# Editing a nanobody against a DOMON domain protein

The target is a DOMON domain-containing protein from Mucorineae.

Target sequence: MKYLFLLPFLMFVSAFCVYNDSEEVSFYIHQQPSNRGANVFKAFKRESLKPGQNACCPYTTYDCAEHTSQEEIITLRLKTQHPSGHYDFFFEVSFPAGGWIQFTGKEDSIRAYAYDAHGQSVDYAFTESSNTLIE

Starting nanobody, numbered sequentially along the chain: EVQLVESGGGLVQPGGSLRLSCTASGMIFGLNTMGWYRQAPGNQRELAATISSFRKTKYADSVKGRFTISRDKNTVYLQMNSLKPEDTAVYYCHLDNDRSAGPDPDYWGQGTQVTVSS

Backbone model:
């Protein structure tokens, strides 16, 4: 019996990534200035990360990680984008700059999993954020 | 470690109202669901109401329309209106943490007594 394991592509990826493996929800994503380098005009941003999509930012550049370290903690501000437009919710997550966060589940039961640069599961910080977008 | 501190219980006449509150303190990782379970003497603990980080609510059929759960970050509130003698129970605050690493831990408050009696 053979199992095909679909692992995140870790080889030669020096980045943090967001995977939207949810079924129905898209995400607005904007990295906050406090966790990245001096070029604020190159902030990692996605207007709508749709189900099945992913996006990455190389931590080896100051645009994505202030200290260019795979272990430093980066913070993303997200907003849920529901097909119905029923419930938009701003929040922040923080996880290692060499790792990733995966969103899963249905519109009413979103769950997230975070991993470090070595593919090991790690906890992520979660906080509610204001509706004010960060420049 | 997470600690849950409840308040707002007491004695009330049928048809009256009470508002419970519960604040979670300590390190909470990731998304979570908070809420209230209740236990009457001689019964098993049962769900009354829950609310997720993204504000999805769930109510027991016996309290729908009378109880309203709401949430501000890590503080949860239960507005209980039109109280009936059968609502008499110890109400326990609960937090279920949807952690990324390891099992989902859950936490319970000490309980607050609600008594509905004429």
């Amino acid at each position: 019996m053979k199992y095909l394991f679909l692992l995140p592509f870790l080889m030669f990826v020096s980045a943090f990534c967001v995977y939207n493996d949810s079924e129905e929800v898209s995400f607005y994503i904007h990295q906050q200035p406090s966790n990245r380098g001096a070029n604020v005009f190159k902030a990692f941003k996605r207007e709508s990360l749709k189900p099945g999509q992913n996006a990455c930012c190389p931590y080896t550049t100051y645009d994505c990680a202030e200290h260019t370290s795979q272990e430093e903690i980066i913070t993303l501000r997200l907003k849920t984008q529901h097909p119905s437009g029923h419930y938009d919710f701003f929040f922040e997550v923080s996880f290692p700059a060499g790792g990733w966060i995966q969103f899963t589940g249905k519109e009413d039961s979103i769950r997230a999993y975070a991993y470090d640069a070595h593919g090991q599961s790690v906890d992520y910080a979660f906080t509610e954020s204001s509706n004010t977008l960060i420049e | 470690e997470v600690q849950l501190v409840e308040s707002g219980g007491g004695l009330v006449q049928p048809g009256g109202s009470l508002r419970l509150s519960c604040t979670a303190s300590g390190m909470i990782f990731g998304l979570n669901t908070m809420g209230w379970y209740r236990q009457a003497p001689g019964n098993q603990r049962e769900l009354a109401a829950t609310i997720s980080s993204f504000r999805k609510t769930k109510y027991a059929d016996s309290v729908k329309g009378r109880f309203t759960i709401s949430r501000d970050k890590n503080t949860v509130y239960l507005q209980m209106n039109s109280l009936k003698p059968e609502d008499t129970a110890v109400y326990y605050c609960h937090l279920d943490n949807d952690r990324s690493a390891g099992p989902d831990p859950d936490y319970w408050g000490q309980g607050t007594q609600v008594t509905v009696s004429s």

Nothing here was measured: every structure and every effect on binding is a model's prediction.

## Mutant 1: Lys56Ala

We try Lys56Ala, and predicted binding rises. The binder's Lys56, in CDR2, rests against the target's loop residue Asp108 without forming a salt bridge. Alanine keeps that contact, so the long, flexible lysine may have cost more than it contributed. This mutant replaces the starting design as the reference, our best so far.

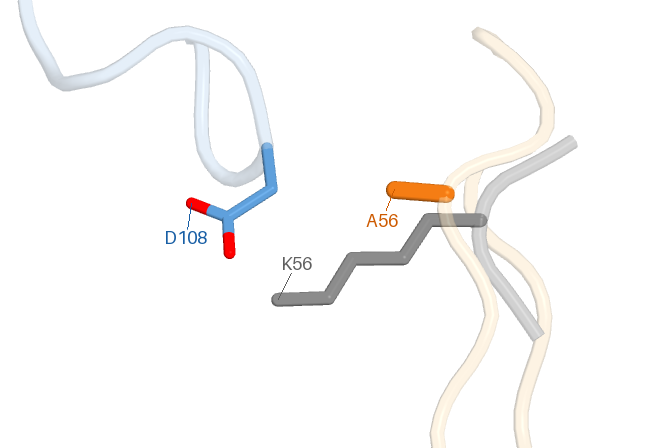
Lys56Ala beside the target's Asp108, with the old side chain in gray, the new one in orange and target residues in blue. In every panel, a dashed line is a polar contact in that particular model; the text counts only contacts that most of the models share.

## Mutant 2: Phe29Ser

Incorporating Phe29Ser is expected to reduce affinity. Both side chains at this CDR1 position touch the target's Asp123, but serine probably covers much less surface than the aromatic ring. The reference keeps Phe29.

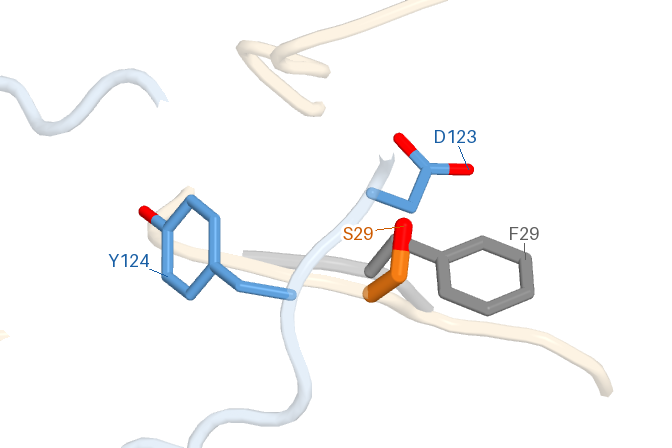
Phe29Ser with the target's Asp123 and Tyr124.

## Mutant 3: Ser100Phe

Ser100Phe is a probable impairment, and a large one. In CDR3, Ser100 lies against the target's Tyr113 and Tyr124 and hydrogen-bonds to the backbone of Ala114 and Val122. Phenylalanine has no hydroxyl for those bonds and is likely too bulky. The model cannot place this mutant reliably, and we discard it.

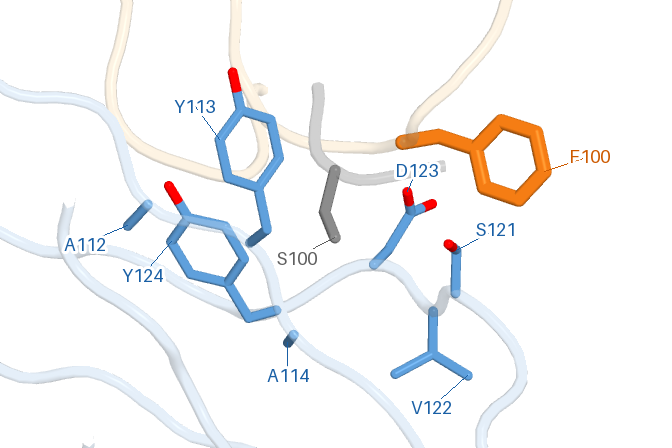
Ser100Phe among the target's Ala112 to Ala114 and Ser121 to Tyr124.

## Mutant 4: Ser53Thr

Computed against the reference, Ser53Thr is negative for binding. This CDR2 residue keeps touching the target's Phe126 and now reaches Phe89. Elsewhere, the binder's Leu31 meets the target's Ala112, and its Asp96 pairs with Arg111. However, the binder's Phe54 loses Phe126, so the extra methyl may disturb a more valuable aromatic contact. Ser53 stays.

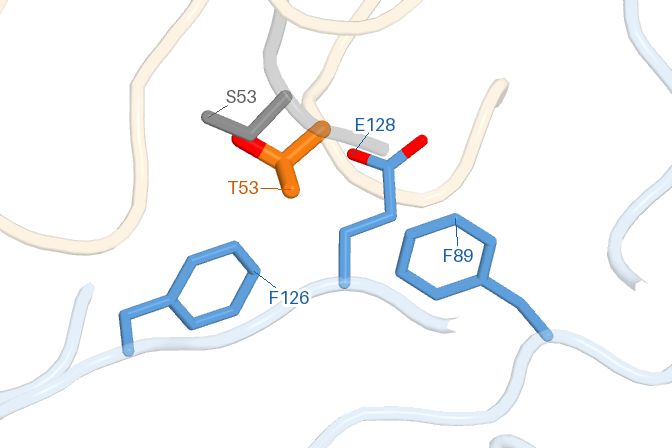
Ser53Thr near the target's Phe89, Phe126 and Glu128.

## Mutant 5: Gly30Tyr

The predicted binding call for Gly30Tyr is a heavy loss. Gly30, in CDR1, forms a backbone-to-backbone hydrogen bond with the target's Tyr124. That close approach may depend on glycine's small size or flexibility. With tyrosine, no trustworthy binding arrangement emerges, so glycine remains.

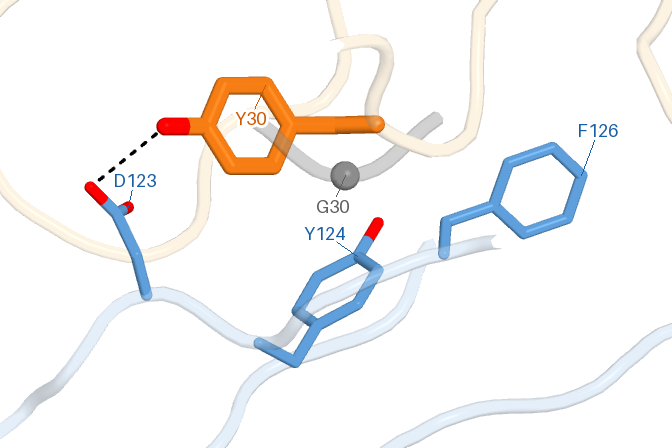
Gly30Tyr alongside the target's Asp123, Tyr124 and Phe126.

## Mutant 6: Ala101Val

We try Ala101Val, and binding drops sharply, according to the model. Ala101, in CDR3, nestles against the target's Ser121 and Val122, and its backbone hydrogen-bonds to Asp123. Valine retains only Val122, while the binder's neighboring Ser100 loses contact with the target's Tyr124. The branched side chain seems to push the two loops apart. We keep alanine.

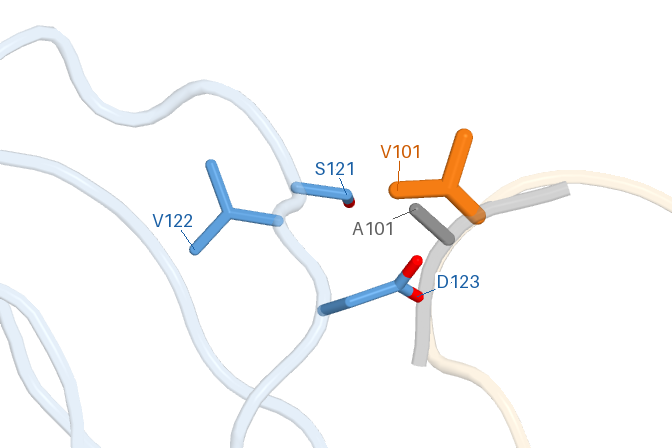
Ala101Val next to the target's Ser121, Val122 and Asp123.

## Mutant 7: Pro105Glu

Incorporating Pro105Glu is predicted to boost affinity. Neither residue at this CDR3 position touches the target consistently, so contacts do not explain the result. Removing proline's backbone constraint might help the loop settle. This mutant becomes the reference, carrying Ala56 and Glu105.

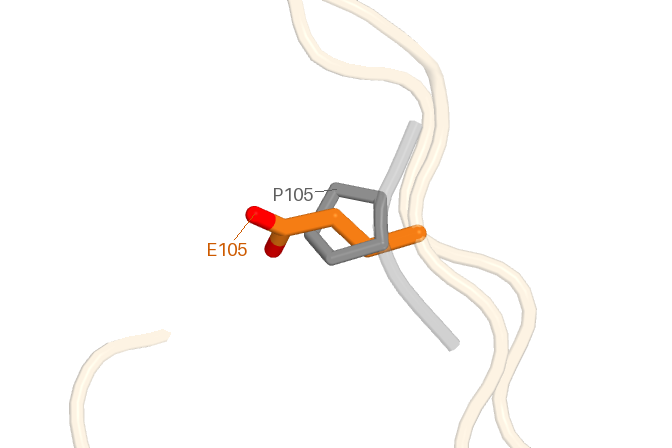
Pro105Glu, with no target residue close enough to draw.

## Mutant 8: Phe29Pro + Ala56Pro + Arg99His

Phe29Pro + Ala56Pro + Arg99His probably impairs binding severely. In the reference, Phe29 touches the target's Asp123, Ala56 touches Asp108, and CDR3's Arg99 forms a salt bridge with Asp123. Prolines restrict the backbone, and histidine is shorter than arginine and mostly uncharged. The model finds no dependable docking, and we cannot apportion blame. All three edits are dropped.

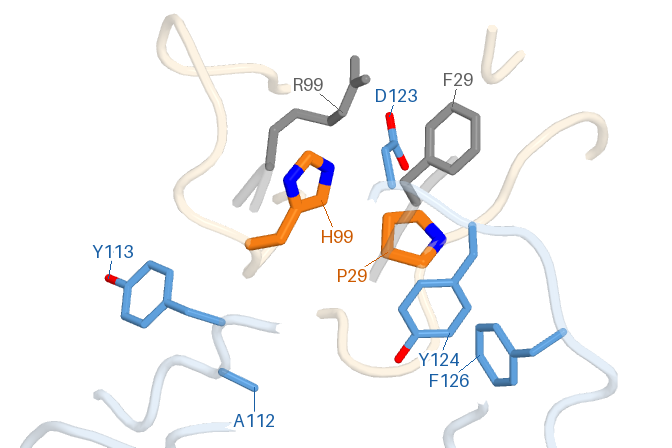
Arg99His and Phe29Pro near the target's Ala112, Tyr113, Asp123, Tyr124 and Phe126.

## Mutant 9: Ser100Asp

The computed outcome for Ser100Asp is strongly negative for binding. Serine's hydroxyl can donate a hydrogen bond at the target's Ala114 and Val122 backbone, whereas charged aspartate can only accept. Burying a charge beside the target's Tyr124 may also be costly. The mutant's placement is uncertain, and the reference stands.

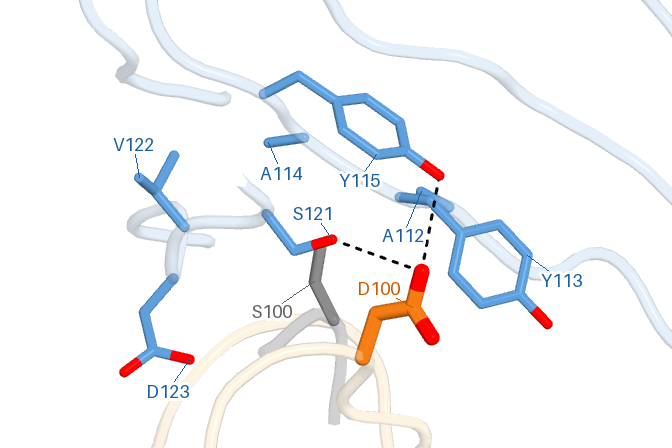
Ser100Asp with the target's Ala112 to Tyr115 and Ser121 to Asp123.

## Mutant 10: Ser53Tyr + Ser100Ala + Ala101Gly

For Ser53Tyr + Ser100Ala + Ala101Gly, the model's call is a large loss. Tyrosine adds bulk beside the target's Phe126, alanine removes the hydroxyl that bonds to Ala114 and Val122, and glycine removes the methyl near Ser121 and Val122. Any of these could explain why no convincing complex forms. None is kept.

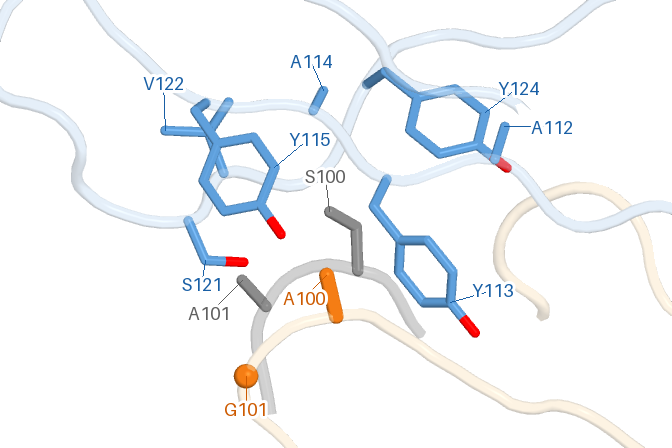
Ser100Ala and Ala101Gly near the target's Ala112 to Tyr115, Ser121, Val122 and Tyr124.

## Mutant 11: Asp98Lys

We try Asp98Lys, and modelled binding holds steady. Both residues at this CDR3 position lean on the target's Arg111, and the aspartate had no salt bridge to lose. In the binder's framework, Lys73 gains a backbone hydrogen bond to the target's Glu128, but Asp72 approaches that same negative charge. These effects may cancel. The reference is unchanged.

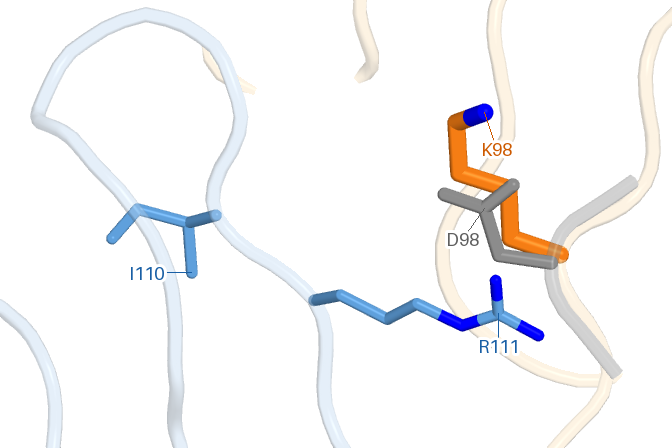
Asp98Lys beside the target's Ile110 and Arg111.

## Mutant 12: Ala56Phe + Ser100Asp + Asp104Glu

Incorporating Ala56Phe + Ser100Asp + Asp104Glu is expected to reduce affinity. Phe56 extends beyond the target's Asp108 to His82, His86 and Glu107. Asp100, though, gives up serine's hydrogen bonds and only grazes the target's Ser121. In CDR3, Glu104 loses aspartate's salt bridge with the target's Arg111, which pairs with the binder's Asp96 instead.

The binder's Phe54 also leaves Phe126, and its Ala101 leaves Ser121 and Val122. The setback is milder than with Ser100Asp alone, so the other edits may partly compensate. We keep none of them.

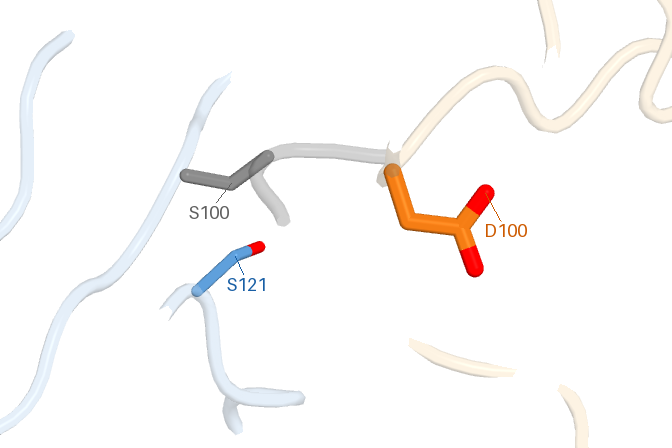
Ser100Asp near the target's Ser121, with the old binder laid onto the new pose.

## Mutant 13: Ser100Val

Ser100Val is a probable major impairment. Valine touches the target's Ser121 and Val122 but loses Tyr124 and the hydrogen bonds to Ala114 and Val122. The binder's Ala101 also slips off Ser121. Every replacement tried here lacks serine's small hydroxyl-bearing side chain, which suggests the site needs both its size and its chemistry. Ser100 stays.

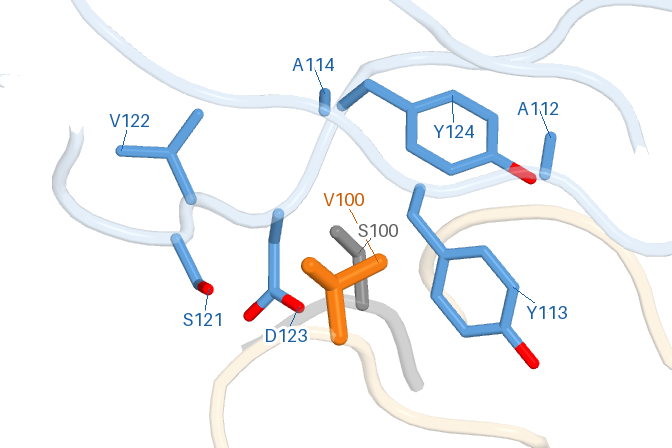
Ser100Val among the target's Ala112 to Ala114 and Ser121 to Tyr124.

## Mutant 14: Asp104His

Computed against the reference, Asp104His is negative for binding. The salt bridge to the target's Arg111 disappears, and histidine finds no lasting contact to replace it. Glutamate also missed this bridge in mutant 12, albeit alongside other edits, so reach may matter as well as charge. Asp104 is retained.

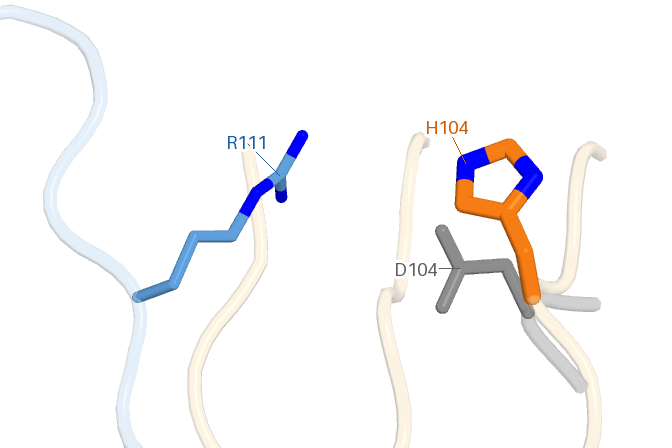
Asp104His and the target's Arg111.

## Mutant 15: Ser52Asn + Asp96Leu + Asp98Lys

The predicted call for Ser52Asn + Asp96Leu + Asp98Lys is a gain. In CDR2, Ser52 had no stable partner, while the longer Asn52 hydrogen-bonds to the backbone of the target's Glu107. Lys98 still touches the target's Arg111 and adds a hydrogen bond to Ile110's backbone. Position 96, in CDR3, makes no persistent target contact before or after.

Elsewhere, the binder's Phe54 trades the target's Phe89 for Phe27, its Ala56 reaches Glu107, and its Ser100 backbone bonds to Asp123. Asp98Lys alone was neutral, so the benefit presumably needs at least one of the other edits. All three enter the reference.

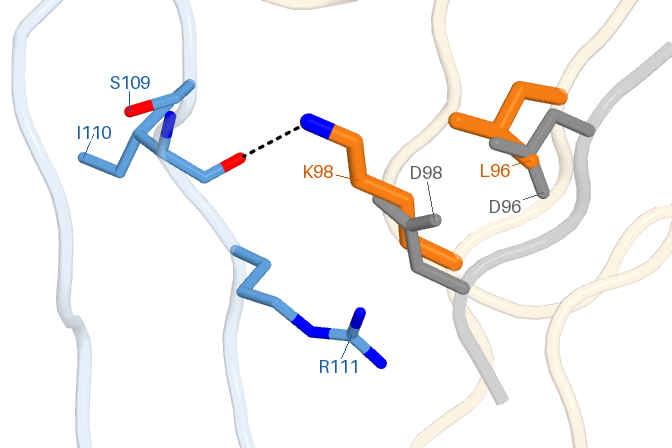
Asp98Lys and Asp96Leu near the target's Ser109, Ile110 and Arg111.

## Mutant 16: Leu31Phe

We try Leu31Phe, and predicted binding drops. Leu31, in CDR1, touches the target's Arg111 and Phe126, with a backbone hydrogen bond to Tyr124. Phenylalanine keeps these and adds Phe91, Phe103, Ile110 and Ala112. But the binder's Phe54 loses Phe27 and Phe126, and its Asn52 switches from Glu107's backbone to Asp108's. The larger ring appears to crowd CDR2, so Leu31 stays.

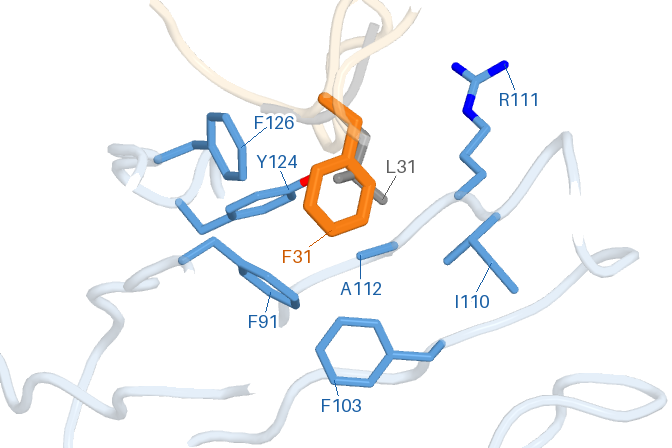
Leu31Phe among the target's Phe91, Phe103, Ile110, Arg111, Ala112, Tyr124 and Phe126.

## The final design

Mutant 15 is the best overall, carrying Ser52Asn + Lys56Ala + Asp96Leu + Asp98Lys + Pro105Glu. It is predicted to bind far better than the starting design, with a confidently modelled interface.

Final sequence: EVQLVESGGGLVQPGGSLRLSCTASGMIFGLNTMGWYRQAPGNQRELAATINSFRATKYADSVKGRFTISRDKNTVYLQMNSLKPEDTAVYYCHLLNKRSAGPDEDYWGQGTQVTVSS

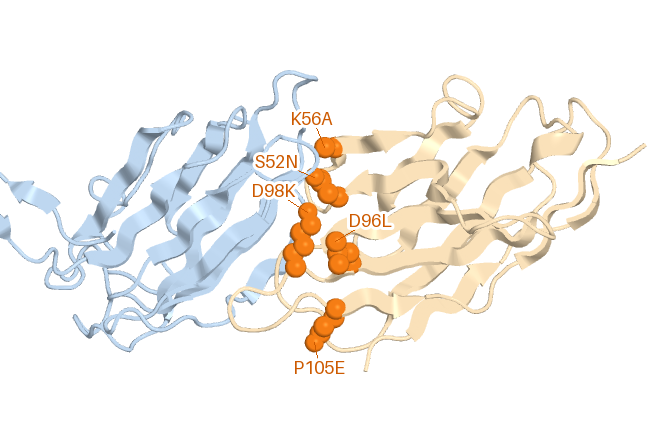
The final complex, with the target in pale blue, the binder in pale orange and the side chains that differ from the start as orange spheres.

## What this target wants

The predictions favor a close fit along the target's Ser121 to Tyr124 loop. On the binder, that means glycine at 30, serine at 100 and alanine at 101, with Phe29 covering the target's Asp123. Larger side chains at 30, 100 or 101 bring large predicted losses.

The binder's Phe54, itself never edited, sits in a largely hydrophobic patch that includes the target's Phe27, Leu78, Phe91, Ile110 and Phe126. Leucine at 31 and serine at 53 seem to leave it room. Several mutants add contacts nearby yet pull Phe54 off Phe126, and each fares worse.

Salt bridges link the binder's Arg55, Arg99 and Asp104 to the target's Glu128, Asp123 and Arg111, respectively, though only Asp104 was edited alone. The model also favors alanine over lysine at 56, glutamate over proline at 105, and Asn52, Leu96 and Lys98 as a set.

Above all, the predictions argue against replacing Ser100, crowding Phe54 or giving up the negative charge at 104.